Client: The target is an IS200/IS605 family transposase, or possibly one domain of it, from an unclassified Candidatus Dependentiae bacterium. Its sequence is: MYSKLYYHVVWKTKNKEPNIKNEFKKDLYLYIGQIIKTKGWHLIAIGGIENHVHILVQIEPQNTVSDLVCKIKSNSSRFIKLNFDPNFAWQEGYGVLTIDRHSVKRIKNYILNQEEHHKINI

The starting binder is a nanobody, numbered sequentially along its chain: QVQLVESGGGLVQAGGSLRLSCAASRRTSSSYSFAWFRQAPGKEREFVAKIGYSGRYKTYGDSVKGRFTISRDKGKNTVYLQMDSLKPEDTAVYYCAAQSIIYLGFDESKIQYWGQGTQVTVSS

A model of the two together, with the target as the first chain:
């Protein structure tokens, strides 16, 4: 028996502050990917702009999205504070949607093109 | 990939000073933290000092605290170890090490890159 559980998760900077700076955005995304990998989960896509982050992730049935988000937020906030911005914080809460496997490619592309999507919609 | 090249080693009298340099090539994928280790013949490799990406976070081994100072250059691709009040016990090969800042802490068992080492010899 197998399971393929896909989640699209979104969270924001505290008060929507645009403080995910280009200086460290790549390092932040790689760090989040490392957290996900150490938990045995699979990161399919990560993206966002200066005030929020999207991930598409595959997790196992015994894991919860709330535990994943808690681990990511606590560790990545500390990572940013220690290396780049001591005042950085995430907003409490997150959005999550289940993604059927036939939509994975479309959602992946949406996530990877977040800067372009925001330029078009502005 | 990062290549690390140490320089500045040599022979020095006890009580003297020496400054080691570590020049790093930069990959575009992430930023790095740096450390110095040393190994004397027949002994295990010993942690000397580490410095974070910002340059503000520094840690020293107990045997060198107060005598050695780690720093890094603007642009953050060159790391220095200023060694003062040198003792014969400081005689060792000194290695520069680097690890991407995406790893939590500086886990010595997971260091990504090592230099070839530079010899420091302190005569009595």
């Amino acid at each position: 028996m197998y399971s393929k559980l896909y989640y699209h998760v979104v969270w924001k900077t505290k008060n929507k502050e645009p403080n995910i700076k280009n200086e460290f955005k790549k390092d932040l995304y790689l760090y989040i990917g490392q957290i996900i990998k150490t938990k045995g989960w699979h990161l399919i896509a990560i993206g966002g702009i200066e005030n929020h982050v999207h991930i598409l992730v595959q997790i196992e049935p015994q894991n919860t999205v709330s535990d994943l988000v808690c681990k990511i937020k606590s560790n990545s906030s500390r990572f940013i504070k220690l290396n780049f911005d001591p005042n950085f914080a995430w907003q409490e809460g997150y959005g999550v949607l289940t993604i059927d496997r036939h939509s994975v490619k479309r959602i992946k592309n949406y996530i990877l093109n977040q800067e372009e999507h925001h330029k078009i919609n502005i | 990939q990062v290549q690390l090249v140490e320089s500045g080693g040599g022979l020095v009298q006890a009580g003297g000073s020496l400054r080691l340099s570590c020049a790093a090539s930069r990959r575009t994928s992430s930023s790095y933290s740096f450390a110095w280790f040393r190994q004397a013949p027949g002994k295990e490799r010993e942690f000397v000092a580490k410095i974070g990406y910002s340059g503000r976070y520094k840690t020293y081994g107990d045997s060198v605290k107060g005598r050695f100072t780690i720093s890094r250059d603007k642009g953050k691709n060159t790391v220095y170890l200023q060694m003062d009040s040198l003792k014969p016990e400081d005689t060792a090969v000194y290695y520069c090490a680097a690890q991407s800042i995406i790893y939590l802490g500086f886990d010595e068992s997971k260091i990504q890159y090592w230099g070839q080492g530079t010899q420091v010899t302190v005569s009595s």

Where is the site?

Consultant: It spans two helical stretches of the target, Asp27 to Gln34 and Asn75 to Phe84, with loop residues such as Glu23 and Pro86 alongside. All structures and binding outcomes here are computed, not measured. Each mutant is built on, and compared with, the best design so far, the reference.

Client: The binder's Ser31, in CDR1, hydrogen-bonds to target Asp27. Is Ser31Lys predicted to be worth keeping?

Consultant: Yes, modelled binding improves, and this becomes the reference. Lys31 forms a salt bridge with Asp27 and packs against it and target Phe84. Lysine probably suits this spot by offering both a positive charge and a long, greasy stem.

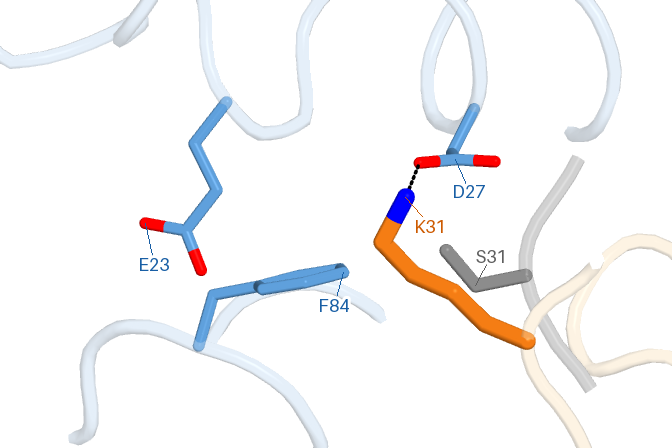
Ser31Lys near Glu23, Asp27 and Phe84, with the old side chain gray, the new one orange and target residues blue. Here and below, any dashes link polar atoms that lie close in one sampled model; the text counts only contacts that most of the models share.

Client: Ser54, in CDR2, hydrogen-bonds to the backbone of target Leu82 and touches Asn83. Should we expect Ser54Tyr to be a downgrade?

Consultant: Yes, a large one. The mutant cannot be placed reliably on the target. A bulky ring may not fit so close to the target's backbone.

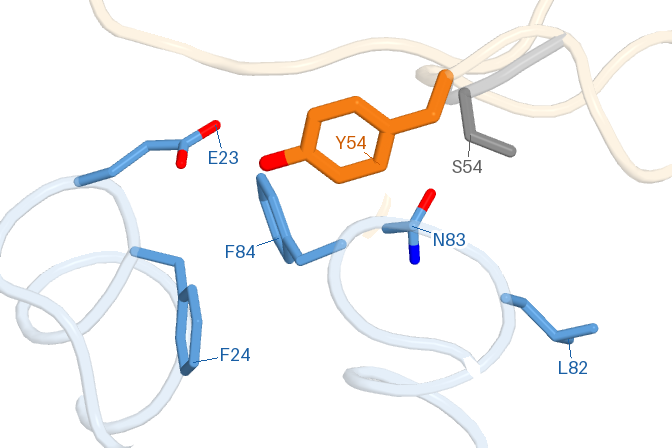
Ser54Tyr, laid onto the earlier pose, near target Leu82, Asn83 and Phe84.

Client: Arg56, in CDR2, hydrogen-bonds to the backbone of target Lys81 and rests on Pro86. In the predictions, does Arg56Gly help, hurt or do neither?

Consultant: It hurts. Gly56 makes no lasting contact, and small gains elsewhere apparently cannot replace arginine's reach.

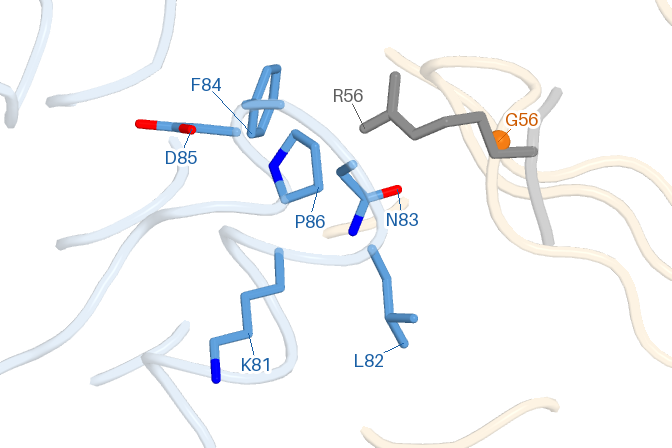
Arg56Gly near target Lys81 and Pro86.

Client: Ile102, in CDR3, lies against target Asp27 and Leu30. Tell me whether Ile102Phe affects predicted binding.

Consultant: It seems to: binding improves, giving a new reference. Phe102 keeps both contacts and adds target Tyr31 and Phe79, so the ring probably fills this largely hydrophobic patch better. The pose also shifts, moving the binder's Ser54 hydrogen bonds to the backbone of target Asn83 and Phe84.

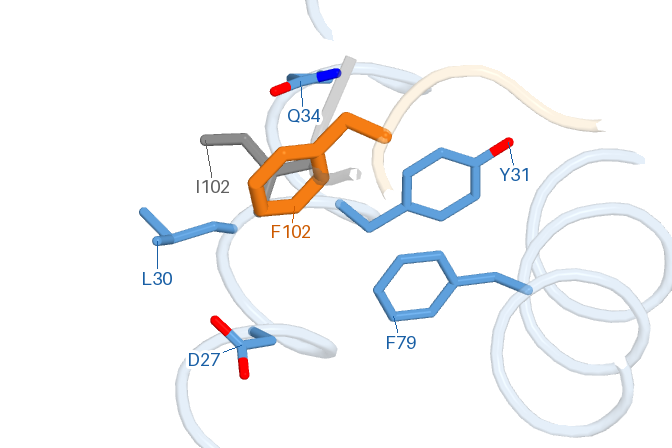
Ile102Phe among target Asp27, Leu30, Tyr31 and Phe79.

Client: Gly55, in CDR2, has no stable contact with the target. In your view, does Gly55Ser push predicted affinity up or down?

Consultant: Down, sharply. Ser55 makes no lasting contact either, while its neighbor Ser54 loses a hydrogen bond to target Asn83. The contacts hardly explain so large a drop; the loop may need a backbone shape that glycine adopts most easily.

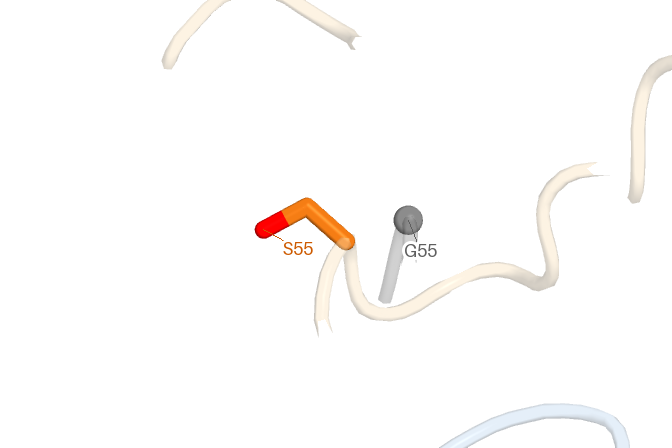
Gly55Ser, with no target residue close enough to draw.

Client: Tyr57, in CDR2, leans on target Leu82. Would Tyr57Val be worth adopting?

Consultant: No, predicted binding declines. Val57 touches Leu82 and Phe84, but the binder's Lys31 and Ser54 each lose a hydrogen bond, and Arg56 leaves target Pro86 for a salt bridge with Glu23. The tyrosine may help hold the loop in position.

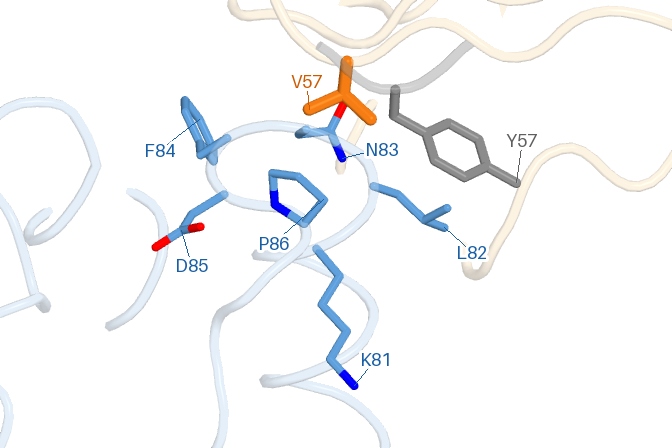
Tyr57Val near target Leu82 and Phe84.

Client: Lys31 now pairs with target Asp27 and hydrogen-bonds to the backbone of Glu23. Should Lys31Pro count as a downgrade?

Consultant: Yes, a severe one in the model. Pro31 only grazes Asp27. Proline has neither a charge nor a hydrogen-bond donor, which likely explains the loss.

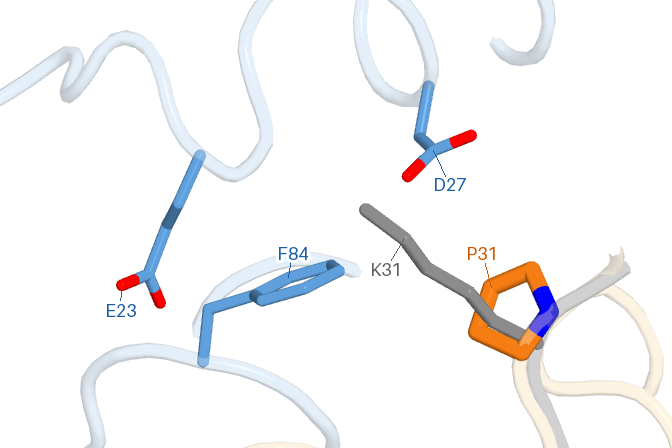
Lys31Pro near target Glu23, Asp27 and Phe84.

Client: Ser54 hydrogen-bonds to the backbone of target Asn83 and Phe84, and packs against Phe84. How do you rate Ser54Gly?

Consultant: It hurts predicted binding. Gly54 retains only the backbone-to-backbone bond with Asn83. Given the tyrosine result, this position seems to want a small side chain with a hydroxyl.

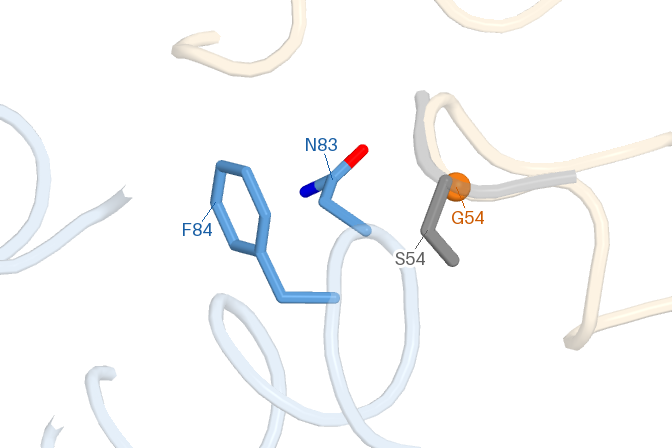
Ser54Gly beside target Asn83 and Phe84.

Client: Ile101, in CDR3, sits against target Asp27, Phe79, Asn83 and Phe84, and its backbone hydrogen-bonds to Asn83. Does Ile101Thr affect binding?

Consultant: It seems to: predicted binding weakens greatly, and no dependable pose emerges. Threonine is branched like isoleucine, but probably too small and polar for two phenylalanine neighbors.

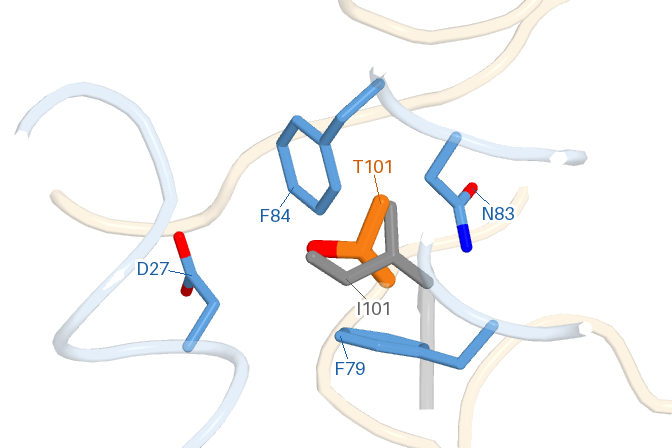
Ile101Thr among target Asp27, Phe79, Asn83 and Phe84.

Client: Neither Lys58 in CDR2 nor Gln112 in CDR3 keeps contact with the target. Do Lys58Ala and Gln112Asp together move affinity up or down?

Consultant: Up, by prediction, and both enter the reference. Neither new residue engages the target. Elsewhere, the binder's Lys31 regains target Phe84 and Tyr53 hydrogen-bonds to Asn83, while bonds to the Glu23 and Phe84 backbones disappear. The effect looks indirect, and neither edit can be credited alone.

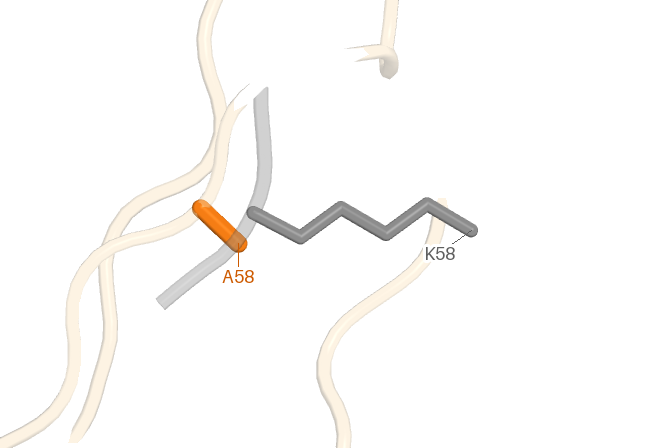
Lys58Ala, with no target residue close enough to draw.

Client: Gln99, in CDR3, also lacks a steady target contact. Is Gln99Ile worth keeping?

Consultant: Yes, computed binding improves, so it joins the reference. Ile99 stays clear of the target too, and the contacts do not explain the gain. It might steady the loop.

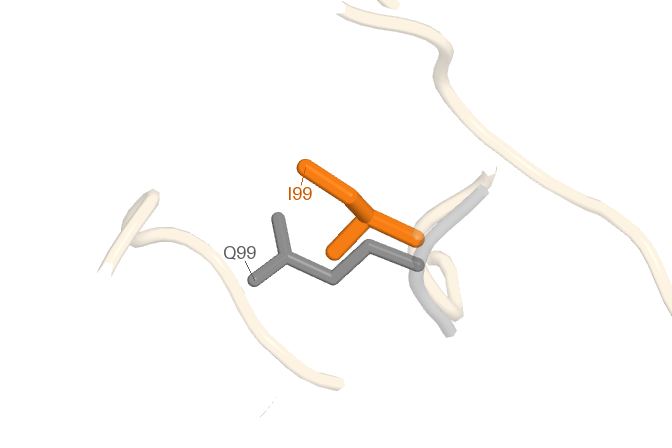
Gln99Ile, with no target residue near enough to show.

Client: Phe102 covers target Asp27, Leu30, Tyr31 and Phe79. Would Phe102Val be a step down?

Consultant: Yes, a large predicted one, with no trustworthy placement of the binder. Valine is presumably too short to span the patch, consistent with phenylalanine beating isoleucine.

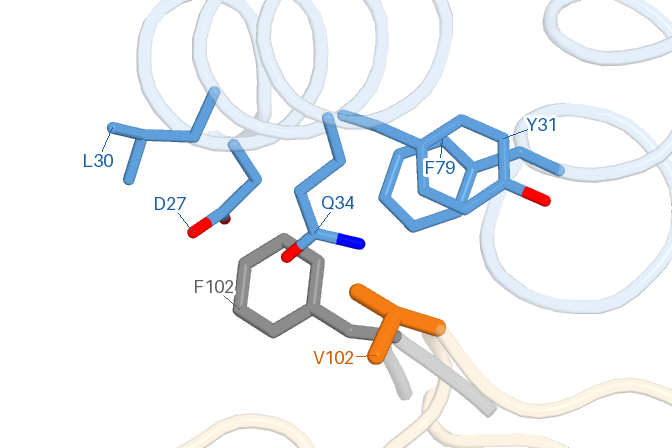
Phe102Val, laid onto the earlier pose, near target Asp27, Leu30, Tyr31 and Phe79.

Client: Ile101 still contacts target Asp27, Phe79, Asn83 and Phe84. Rate Ile101His: helpful, harmful or neutral?

Consultant: Harmful in the prediction. His101 keeps all those contacts and even adds a hydrogen bond to Asp27. As with threonine, burying a polar group against the phenylalanines probably costs more than it returns.

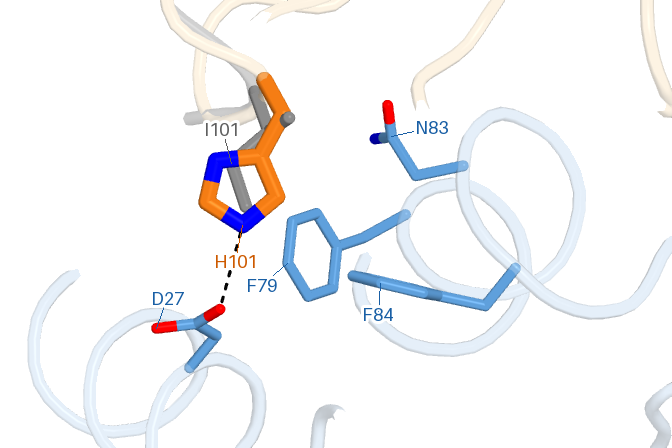
Ile101His among target Asp27, Phe79, Asn83 and Phe84.

Client: Arg56 rests on target Pro86, and Phe102 on the patch around Leu30 and Tyr31. Do Arg56Asp and Phe102Leu together change binding?

Consultant: They seem to: modelled binding is far weaker, and the complex has no convincing pose. Aspartate shortens the side chain and reverses its charge, while leucine gives up the ring. Either or both could be responsible.

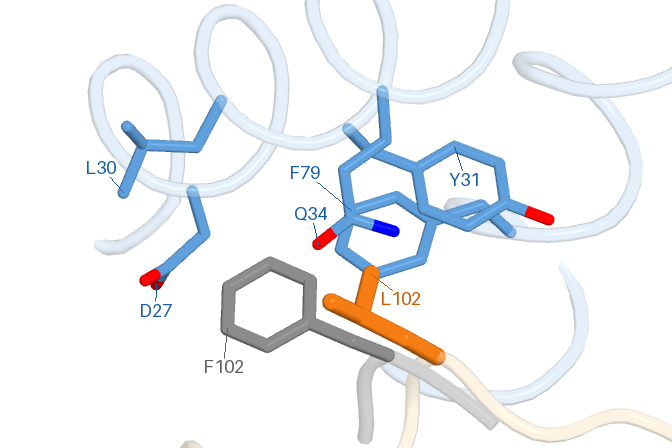
Phe102Leu, laid onto the earlier pose, near target Asp27, Leu30, Tyr31 and Phe79.

Client: Leu104, in CDR3, nestles against target Tyr31, Arg78, Phe79 and Leu82. Which way does Leu104Phe push predicted affinity?

Consultant: Down, a long way. Phe104 touches the same residues, so the contacts alone do not explain it. A rigid ring may fit poorly in a space that leucine already fills.

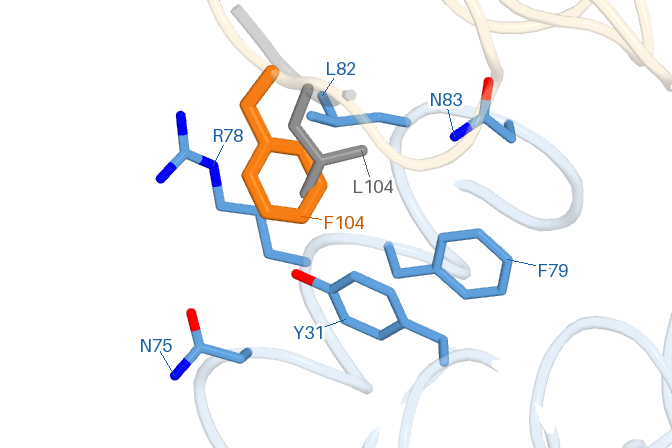
Leu104Phe among target Tyr31, Arg78, Phe79 and Leu82.

Client: Tyr57 touches target Leu82, and Phe102 touches Asp27, Leu30, Tyr31 and Phe79. Would Tyr57Asp with Phe102His be worth adopting?

Consultant: No, predicted binding declines steeply. Asp57 still touches Leu82. His102 hydrogen-bonds to Asp27 and keeps Leu30 but loses Tyr31 and Phe79, and the binder's Ser54 slips from the Asn83 backbone to that of Leu82. Both edits put polar groups on hydrophobic surface, a plausible cause, though their shares cannot be separated.

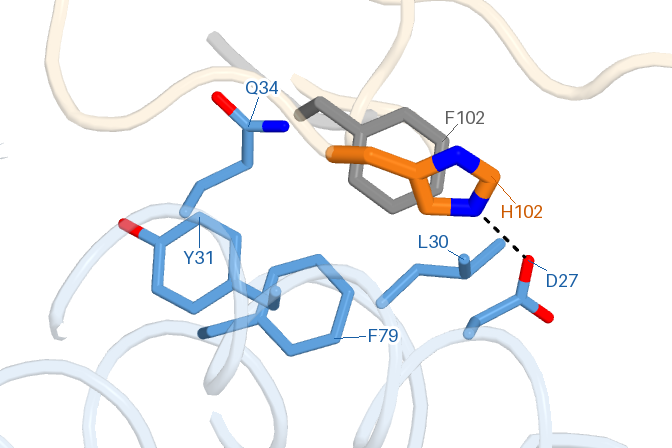
Phe102His near target Asp27, Leu30, Tyr31 and Phe79.

Client: In the current reference, Ser54 hydrogen-bonds to the backbone of target Asn83 and packs against Phe84. Is Ser54Gly a downgrade in this setting?

Consultant: Yes, predicted binding falls. Gly54 keeps just the backbone-to-backbone bond, and the binder's Ile101 loses its own bond to Asn83. The serine side chain appears to matter in both settings.

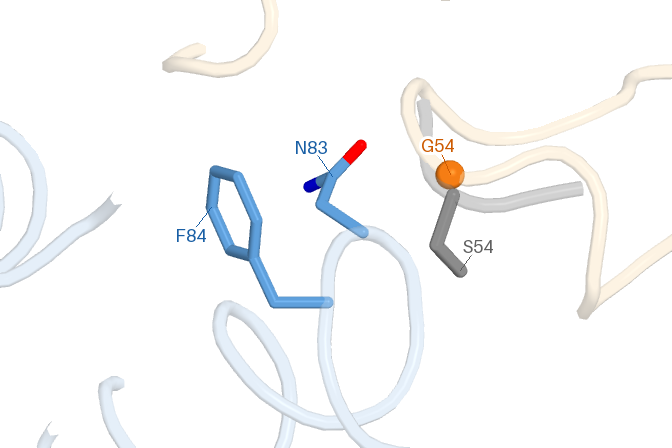
Ser54Gly beside target Asn83 and Phe84.

Client: Which design is best overall?

Consultant: The one carrying Ser31Lys, Lys58Ala, Gln99Ile, Ile102Phe and Gln112Asp. It is predicted to bind far better than the start, with a confidently modelled interface. Its sequence is: QVQLVESGGGLVQAGGSLRLSCAASRRTSSKYSFAWFRQAPGKEREFVAKIGYSGRYATYGDSVKGRFTISRDKGKNTVYLQMDSLKPEDTAVYYCAAISIFYLGFDESKIDYWGQGTQVTVSS

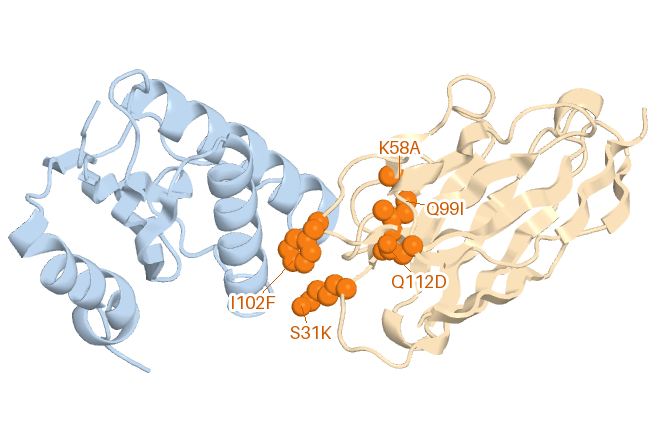
The final complex, with the target pale blue, the binder pale orange and side chains that differ from the start as orange spheres.

Client: What does this target want from a binder?

Consultant: The predictions favor well-fitted hydrophobic side chains in CDR3, around target Phe79: isoleucine at binder position 101, phenylalanine at 102 and leucine at 104. They favor lysine at 31, pairing with target Asp27. In CDR2, they favor Tyr53 and a small Ser54 bonding to target Asn83, glycine at 55, a long Arg56 reaching Pro86 and Tyr57 against Leu82. Away from the interface, they favor Ile99 and the Ala58 and Asp112 pair, for unclear reasons.

They argue against polar residues at 101, shrinking 102, adding a ring at 54 or 104, proline at 31, and trimming 54, 56 or 57. At this site, an extra hydrogen bond does not appear to make up for a poorer hydrophobic fit.